Side-chain recognition between an antibody Fv and a PIN domain nuclease

The target is the PIN domain nuclease of a toxin-antitoxin system from Longimicrobium. The binder is an antibody Fv with a heavy chain (HC) and a light chain (LC), each numbered sequentially.

Target sequence: MNRVLLDTHTFLWLTLEDGRLSSAARAMIDAEDTRALVSIVSLWEIGIKSGIGKLDLPDDFDSFVAAELRKRAIAILDLELAHVYRVHALPLHHRDPFDRMLVAQSLAEGIPVVGRDRELDAYGVDRRW

Starting design: VH: EVQLQESGAELMKPGASVKISCKATGYGSLLISFEWIKQRPGHSLEWIGEIDVFYDEAYYNEKVKGKVTFTADASSNTAYMQLSSLTSEDSAVYYCARHFRGRIYWGQGTTLTVSS VL: DIELTQSPATLSVTPGDSVSLSCRASQSIGKDLHWYQQKSHESPRLLIKYASELVSGIPSRFSGSGSGTDFTLSINSVETEDFGVYFCQQIEELPYTFGGGTKLDIK

Computed backbone of the complex, before any changes:
Amino acid sequence: MNRVLLDTHTFLWLTLEDGRLSSAARAMIDAEDTRALVSIVSLWEIGIKSGIGKLDLPDDFDSFVAAELRKRAIAILDLELAHVYRVHALPLHHRDPFDRMLVAQSLAEGIPVVGRDRELDAYGVDRRW
Amino acid sequence: EVQLQESGAELMKPGASVKISCKATGYGSLLISFEWIKQRPGHSLEWIGEIDVFYDEAYYNEKVKGKVTFTADASSNTAYMQLSSLTSEDSAVYYCARHFRGRIYWGQGTTLTVSS
Amino acid sequence: DIELTQSPATLSVTPGDSVSLSCRASQSIGKDLHWYQQKSHESPRLLIKYASELVSGIPSRFSGSGSGTDFTLSINSVETEDFGVYFCQQIEELPYTFGGGTKLDIK
């Protein structure tokens, strides 16, 4: 079973059915031999931005997350101390703490990231789009 | 249903600046991102860029870099595009668009005419 | 930038005819192609997403096919409301470029 980690943007585009999600990303997420993961850190970021009015979800936050994870068989990648150690060791290519933690989780777990953002390539992640 | 309402037509002189607005309303009017598309009379559509409200980031087609600036106001569900140093090449219809639930919603278009 | 070349530039047909419109990409884009219809004085309308997926509410006489560099929009039995301009757009890589369009005219 292959595992892939969705970046926050990919998770939102997938769950909101945004047509800019690439066909390769869609196929990879839907593959029978692949388990898609969303980081708890991405869900945290979504929760924060929904709560401060930067994002209106189609339903309340809890219901939206539960339904979409179940509908698409997406698992949550929990935050571990090893991920925190890894983010501390990352080069300073950019400052977004959510993105830096996502990169750290990908590198620590050896899981490719599905995301359009080419700036993540500087960290040496296996980014797929 | 999501609806995008753009600001009205503009008649401008060369060298001026203009700001076009795009207000989203309706169910699922999420402020994740907006795209902007230009169409000169008799020409194809030109993708000029997008603004991602969630990340507060904009991407511009290289062809319009320095010409356009995207902003957004989350509290009013409104995206803005400012065009500066207008020339006759900027005369076009400008559309805003956004993706939602397998569809693309388009504004009605804003006609910009730049003439001396 | 990925270039999309649409052909023919203009296609004149009689209602009831079946037609195919071509879009060719300068490099492989997988299935990352959308088709739009634009009628005179209107905003574009998405018809086909991801090369072949018909958008809800679009008549079944429209279909799309292809992958990689060669794509086709087919209209089976053209109706009078189908006249207008058809554009392809790639979403493989930024900037998300459009083709030059194919004008579908009444003969």

The site spans helical target residues, including H9, L12, L16, E45 and K49, and loops that carry E17 to S22, G53 to P58, D96 and R116. The structures and binding effects described here, however plausible, are computed predictions and not measurements. Each step is compared with the working design, the best so far, and its replacements are carried forward only if the prediction improves.

The first step is LC L94I, at a leucine that rests against target R116. The variant is expected to bind about as well as the starting design, which remains the working design. Isoleucine meets the same arginine, so the branching of the side chain seems to matter little here.

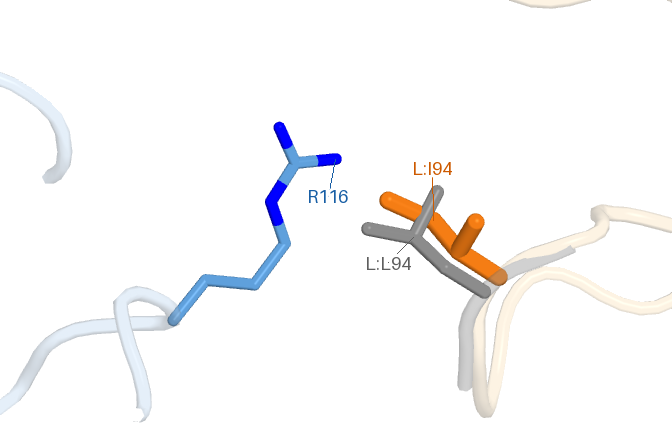
LC L94I beside target R116, with the old side chain in gray, the new one in orange and target residues in blue. Dashes in these pictures mark polar contacts in a single prediction; the text follows the consensus of the predictions, so the two can differ.

HC H99F replaces a histidine that lies along target D18, G19 and R20 and hydrogen bonds to the G19 backbone. The result is expected to be a weaker binder and is set aside. Phenylalanine covers the same residues but cannot make the hydrogen bond, and a wholly nonpolar ring probably suits this polar loop less well.

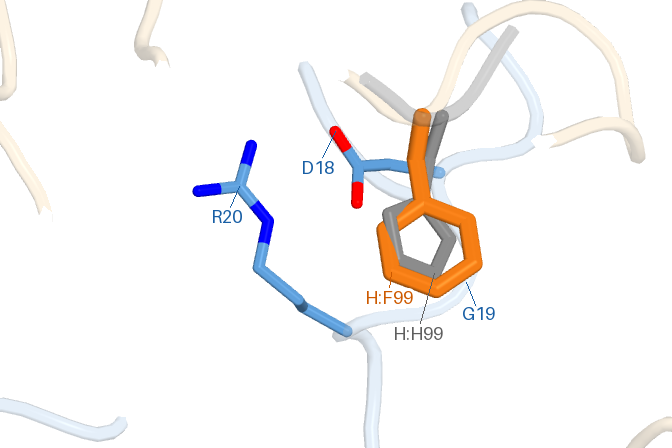
HC H99F with target D18, G19 and R20.

Next comes HC E50W + Y55R. The glutamate forms salt bridges with target R20 and R116, while the tyrosine touches target H9 and hydrogen bonds to its backbone. Predicted binding is essentially unchanged, and neither replacement is kept. The tryptophan only grazes R20, although HC E35 now pairs with that residue. The arginine stays against H9 and reaches the acidic target residues E45, D96 and D99, close to the like charge of K49. Salt bridges gained at one position may offset those lost at the other.

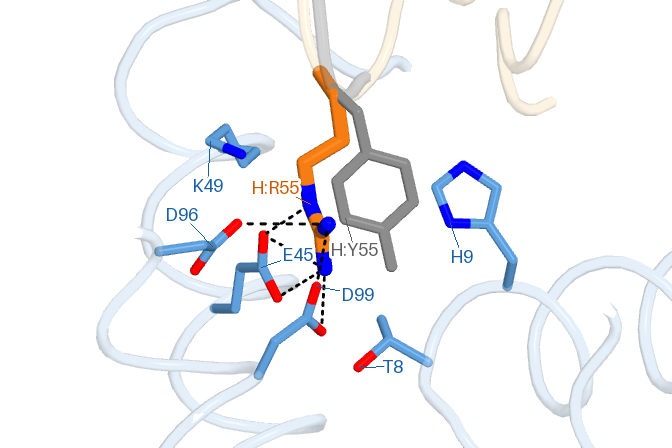
HC Y55R with target H9, E45, K49, D96 and D99.

In HC L30I + LC K31R, the leucine starts against target D56, and the lysine's backbone hydrogen bonds to target S23. This variant is expected to be an equivalent binder, so the working design stands. Isoleucine adds contact with target L55, while arginine keeps only a faint touch on S23. Both replacements conserve the side chain's character, which may explain the lack of effect.

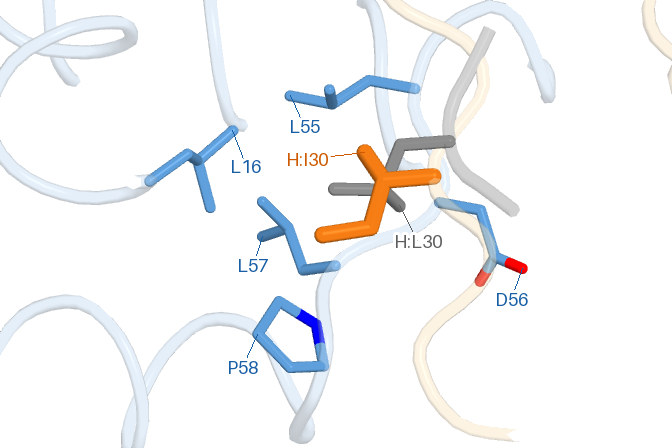
HC L30I with target L55, D56 and their neighbours.

HC L30I + LC Y50W pairs the same replacement beside target D56 with one at a tyrosine that contacts target G19, L21, S23 and R26 and hydrogen bonds to the G19 and L21 backbones. A much weaker binder is expected, and the pair is dropped. The complex cannot be modelled reliably, so the new contacts are unknown. Because HC L30I was tolerated before, suspicion falls on the tryptophan, which is bulkier and lacks the tyrosine hydroxyl.

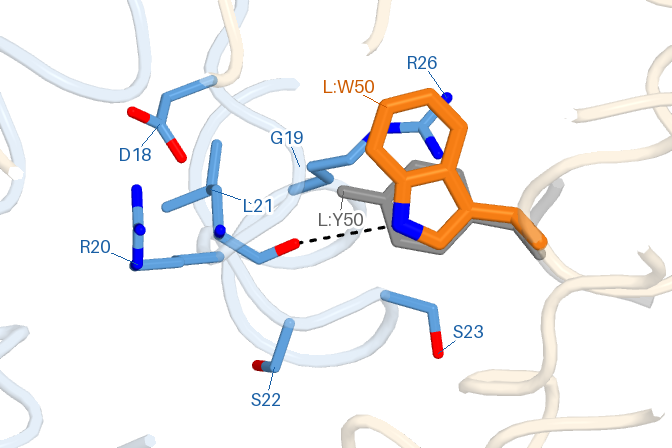
LC Y50W with the target segment from D18 to S23 and R26.

HC E50Y + LC H34T alters the glutamate paired with target R20 and R116 and a histidine hydrogen bonded to the target G19 backbone. This too is expected to be a far weaker binder and is discarded. No dependable arrangement of the complex emerges. Losing both polar anchors may be too much, but the glutamate was replaced earlier without net loss, so its charge alone is not an established cause.

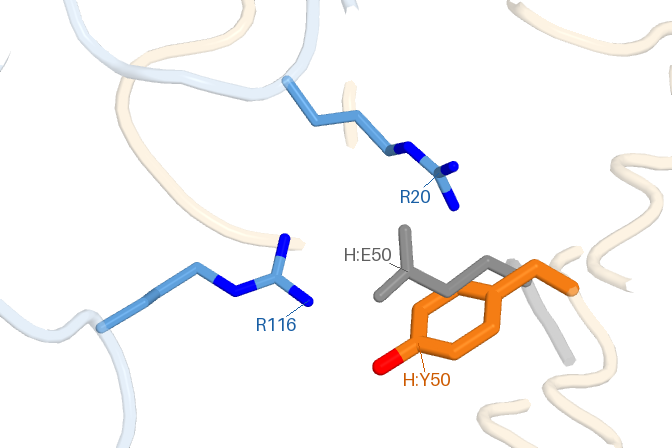
HC E50Y with target R20 and R116.

The following step is HC G102T + LC E92F. The glycine shares a backbone hydrogen bond with target E17, and the glutamate just brushes target W129. Predicted binding falls steeply, and both original residues stay. Threonine loses the hydrogen bond, while phenylalanine gains no real hold on W129. The loop may need glycine's small size or flexibility to approach E17, though the two effects cannot be separated.

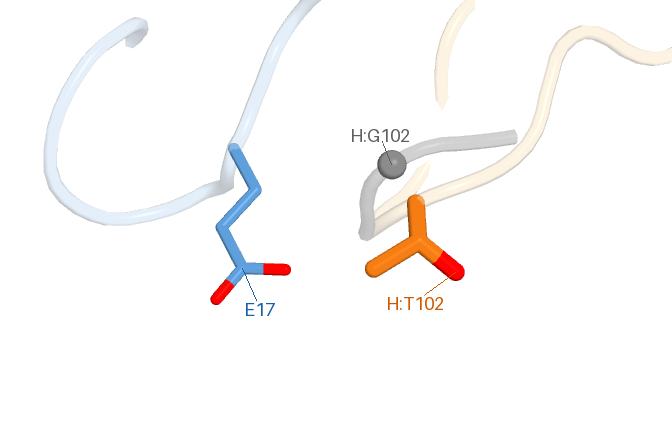
HC G102T beside target E17.

HC I32W + H99D changes an isoleucine lying against target L16 and L55, together with the histidine on the target D18 to R20 loop. The combination is expected to be a much weaker binder and goes no further. Tryptophan spreads across target H9, L12, W13 and L55. Aspartate preserves the hydrogen bond to G19 but brings a negative charge next to D18. Repulsion is a plausible cause, as is crowding by the large ring.

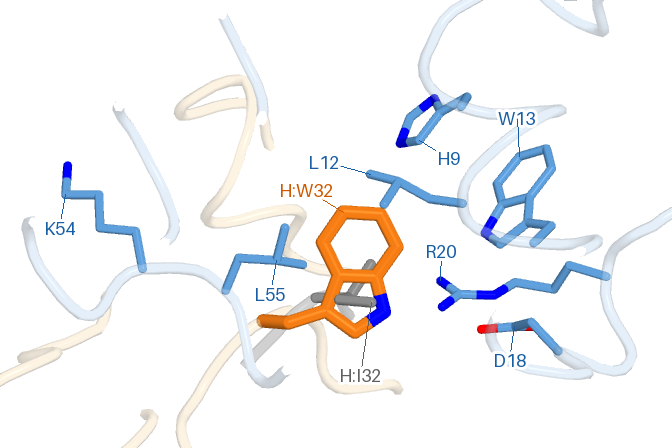
HC I32W with target H9, L12, W13, L55 and nearby residues.

In HC F54G + LC L94M, the phenylalanine sits among target T8, L12, E45, I46, K49 and L55, and the leucine rests on target R116. The expectation is a weaker binder, so neither is adopted. Glycine retains only the backbone hydrogen bond to K49, and methionine scarcely reaches R116. HC Y55 gains contact with E45 and K49, while LC Y50 and Y96 lose some packing. Emptying the largely hydrophobic pocket is probably the main cost.

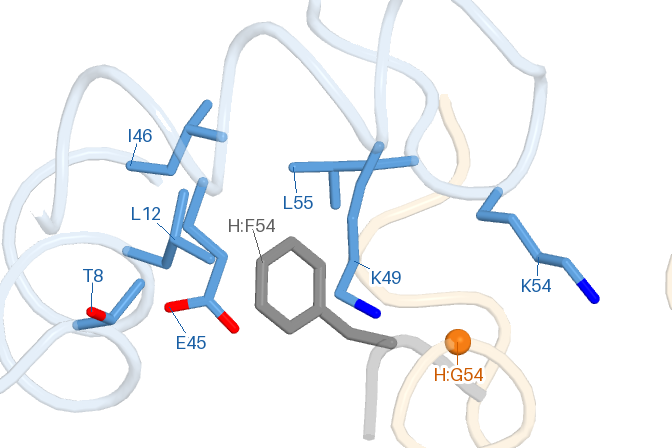
HC F54G with target T8, L12, E45, I46, K49 and L55.

HC I32K + E57K places lysines at the isoleucine touching target L16 and L55 and at a glutamate with no lasting target contact. This variant is expected to be a stronger binder and becomes the working design. HC K32 forms a salt bridge with target D56, hydrogen bonds to the G53 backbone and lies against K54. HC K57 pairs with target D117 and E119. Nearby, HC L30, L31 and V53 gain contact with target P58, L55 and K54, respectively. Better charge matching likely helps, although neither lysine can be credited alone.

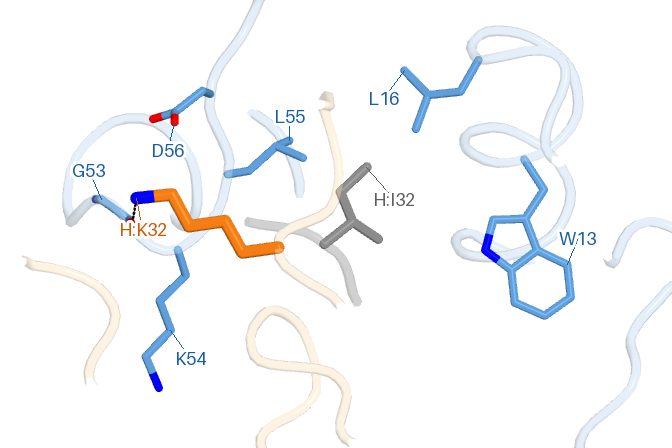
HC I32K with target L16, G53, K54, L55 and D56.

HC F54G + D56G removes the ring from the pocket around target L12, I46 and L55, along with an aspartate in light contact with target K54. It is expected to yield a far weaker binder and is not retained. HC G54 only skims K54, HC G56 has no consistent partner, and HC L31 and V53 lose their recent contacts. The empty pocket is again a likely cause, and the added glycines may also loosen the loop.

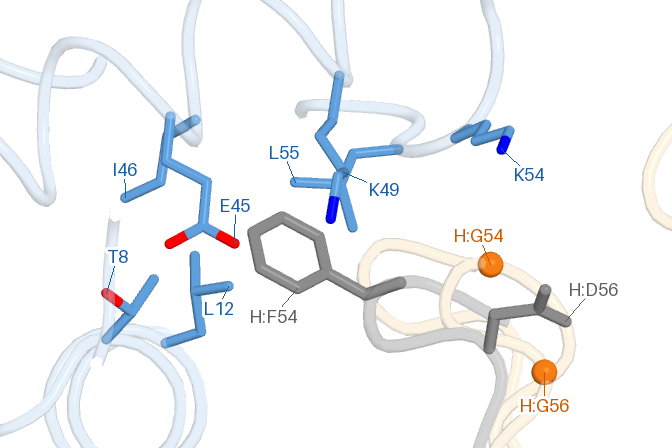
HC F54G + D56G with target L12, I46, K49, K54 and L55.

HC F100Q + R101G concerns a phenylalanine that grazes target L16 and an arginine whose backbone hydrogen bonds to the L16 backbone. No appreciable change in binding is expected, and the working design stays. Glutamine lightly touches target L16 and E17, and glycine preserves the hydrogen bond. A contact made through the main chain can survive the loss of a side chain, as it appears to here.

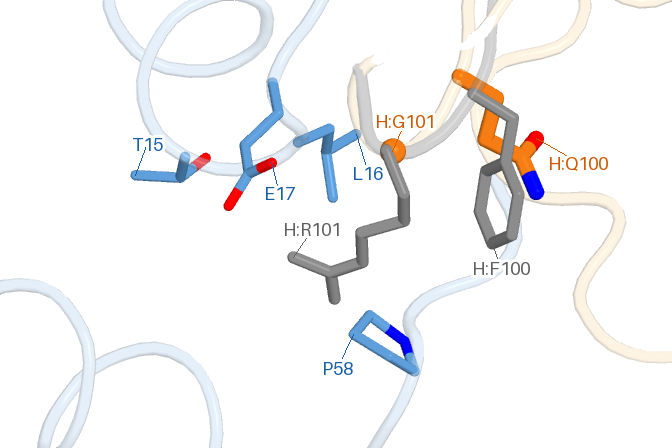
HC F100Q + R101G with target T15, L16, E17 and P58.

In HC S29Y + L30G, the serine hardly reaches target D56, while the leucine now lies against target L16, L57 and P58 and shares a backbone hydrogen bond with D56. The pair is expected to make a stronger binder, and both replacements are carried forward. Tyrosine covers L16, D56, L57 and P58, and glycine keeps the backbone bond. The ring seems to take over the leucine's hydrophobic patch, perhaps using room that glycine frees. The gain comes despite the loss of hydrogen bonds from HC H99 to target G19 and from HC R101 to target L16.

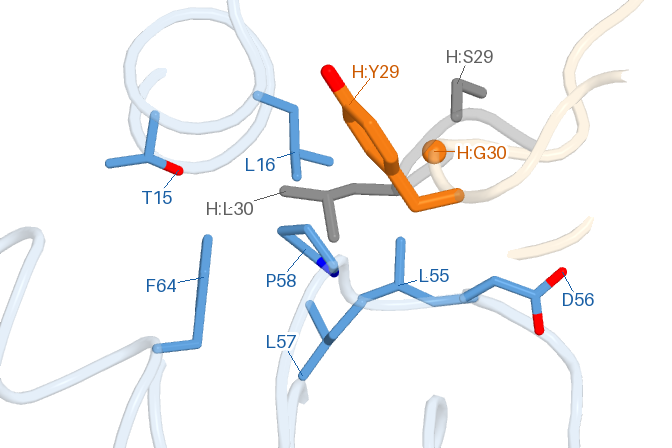
HC S29Y + L30G with target L16, D56, L57 and P58.

HC Y55K replaces a tyrosine whose only steady partner is now target H9. A stronger binder is expected, and the lysine joins the working design. It keeps the H9 contact and forms salt bridges with target E45, D96 and D99, which apparently outweigh the nearby positive charge of target K49. Arginine reached the same acids earlier without net gain, possibly because HC E50W accompanied it.

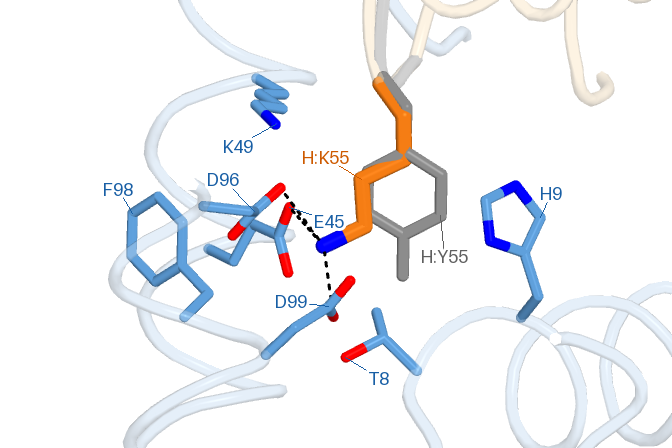
HC Y55K with target H9, E45, K49, D96 and D99.

HC Y59N shortens a side chain in marginal contact with target R116. The variant is expected to be a comparable binder and is not taken up. Asparagine makes an equally faint contact, suggesting that this position contributes little.

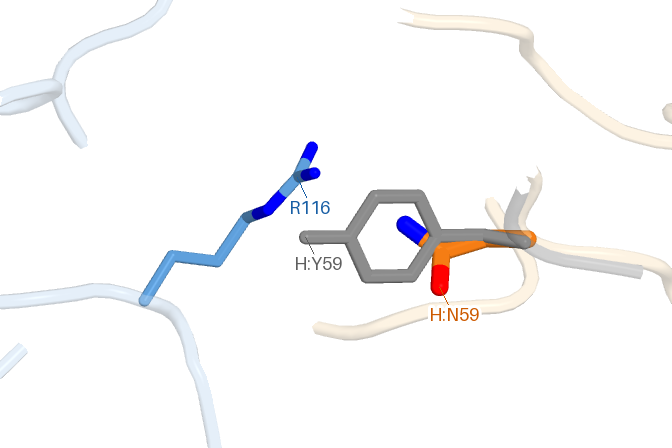
HC Y59N beside target R116.

HC K55Y + LC Y96L exchanges the lysine paired with target E45, D96 and D99 and a tyrosine hydrogen bonded to target R116. This is expected to be a weaker binder, so the working design is unchanged. The restored tyrosine touches only target H9, and leucine finds no stable partner. Losing the salt bridges fits the earlier result for lysine alone, while the separate cost of the missing hydroxyl is unknown.

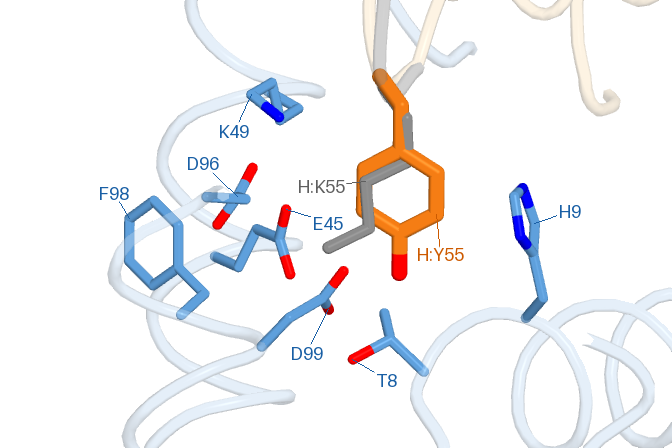
HC K55Y with target H9, E45, K49, D96 and D99.

HC D52H + H99K replaces an aspartate hydrogen bonded to target H9 and the histidine that still rests against target R20. The variant is expected to be a much weaker binder and is left behind. Its placement on the target is too uncertain to assign contacts. Lysine could repel R20, and histidine may fail to reproduce the aspartate's hydrogen bond, but both ideas are conjecture.

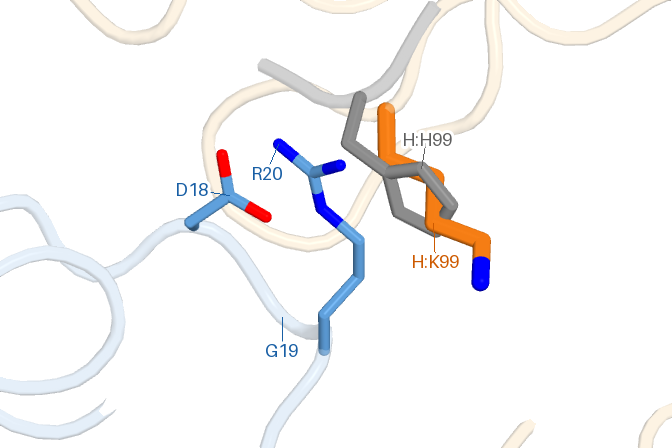
HC H99K, laid onto the working design's pose, with target D18, G19 and R20.

The best design overall carries HC S29Y + L30G + I32K + Y55K + E57K and the original LC. Its interface is modelled with confidence, and it is expected to be a far stronger binder than the starting design.

Final design: VH: EVQLQESGAELMKPGASVKISCKATGYGYGLKSFEWIKQRPGHSLEWIGEIDVFKDKAYYNEKVKGKVTFTADASSNTAYMQLSSLTSEDSAVYYCARHFRGRIYWGQGTTLTVSS VL: DIELTQSPATLSVTPGDSVSLSCRASQSIGKDLHWYQQKSHESPRLLIKYASELVSGIPSRFSGSGSGTDFTLSINSVETEDFGVYFCQQIEELPYTFGGGTKLDIK

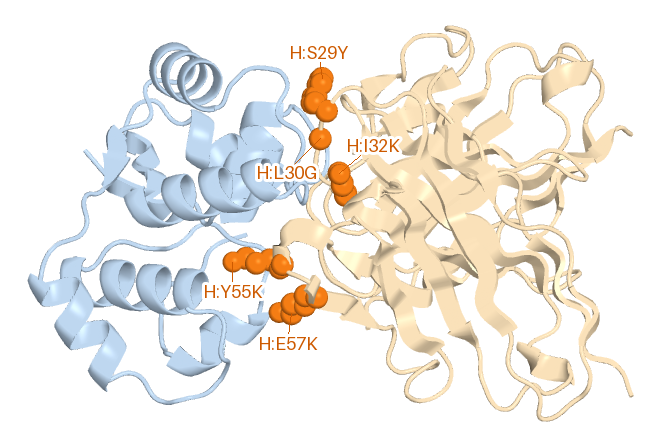
The whole final complex, with the target in pale blue, the binder in pale orange and side chains that differ from the start as orange spheres.

For this target, the predictions favor positive side chains facing its acidic patches. The clearest case is lysine at HC 55, opposite target E45, D96 and D99. Lysines at HC 32 and 57, tested together, serve target D56 and the D117 and E119 pair. The favored hydrophobic anchors are phenylalanine at HC 54, in the pocket lined by target L12, I46 and L55, and tyrosine at HC 29, with glycine beside it, over target L16, L57 and P58.

Around the target loop from E17 to S22, the predictions favor keeping HC H99, HC G102 and LC Y50, and elsewhere the hydrogen bonds from HC D52 to target H9 and LC Y96 to target R116. Of these, only HC H99 was replaced alone. HC 59, 100 and 101 tolerate the replacements tried, as does LC 94 with isoleucine. The changes to avoid appear to be emptying the HC 54 pocket, adding bulk where the binder meets the backbone of that loop, and placing either charge at HC 99, beside target D18 and R20.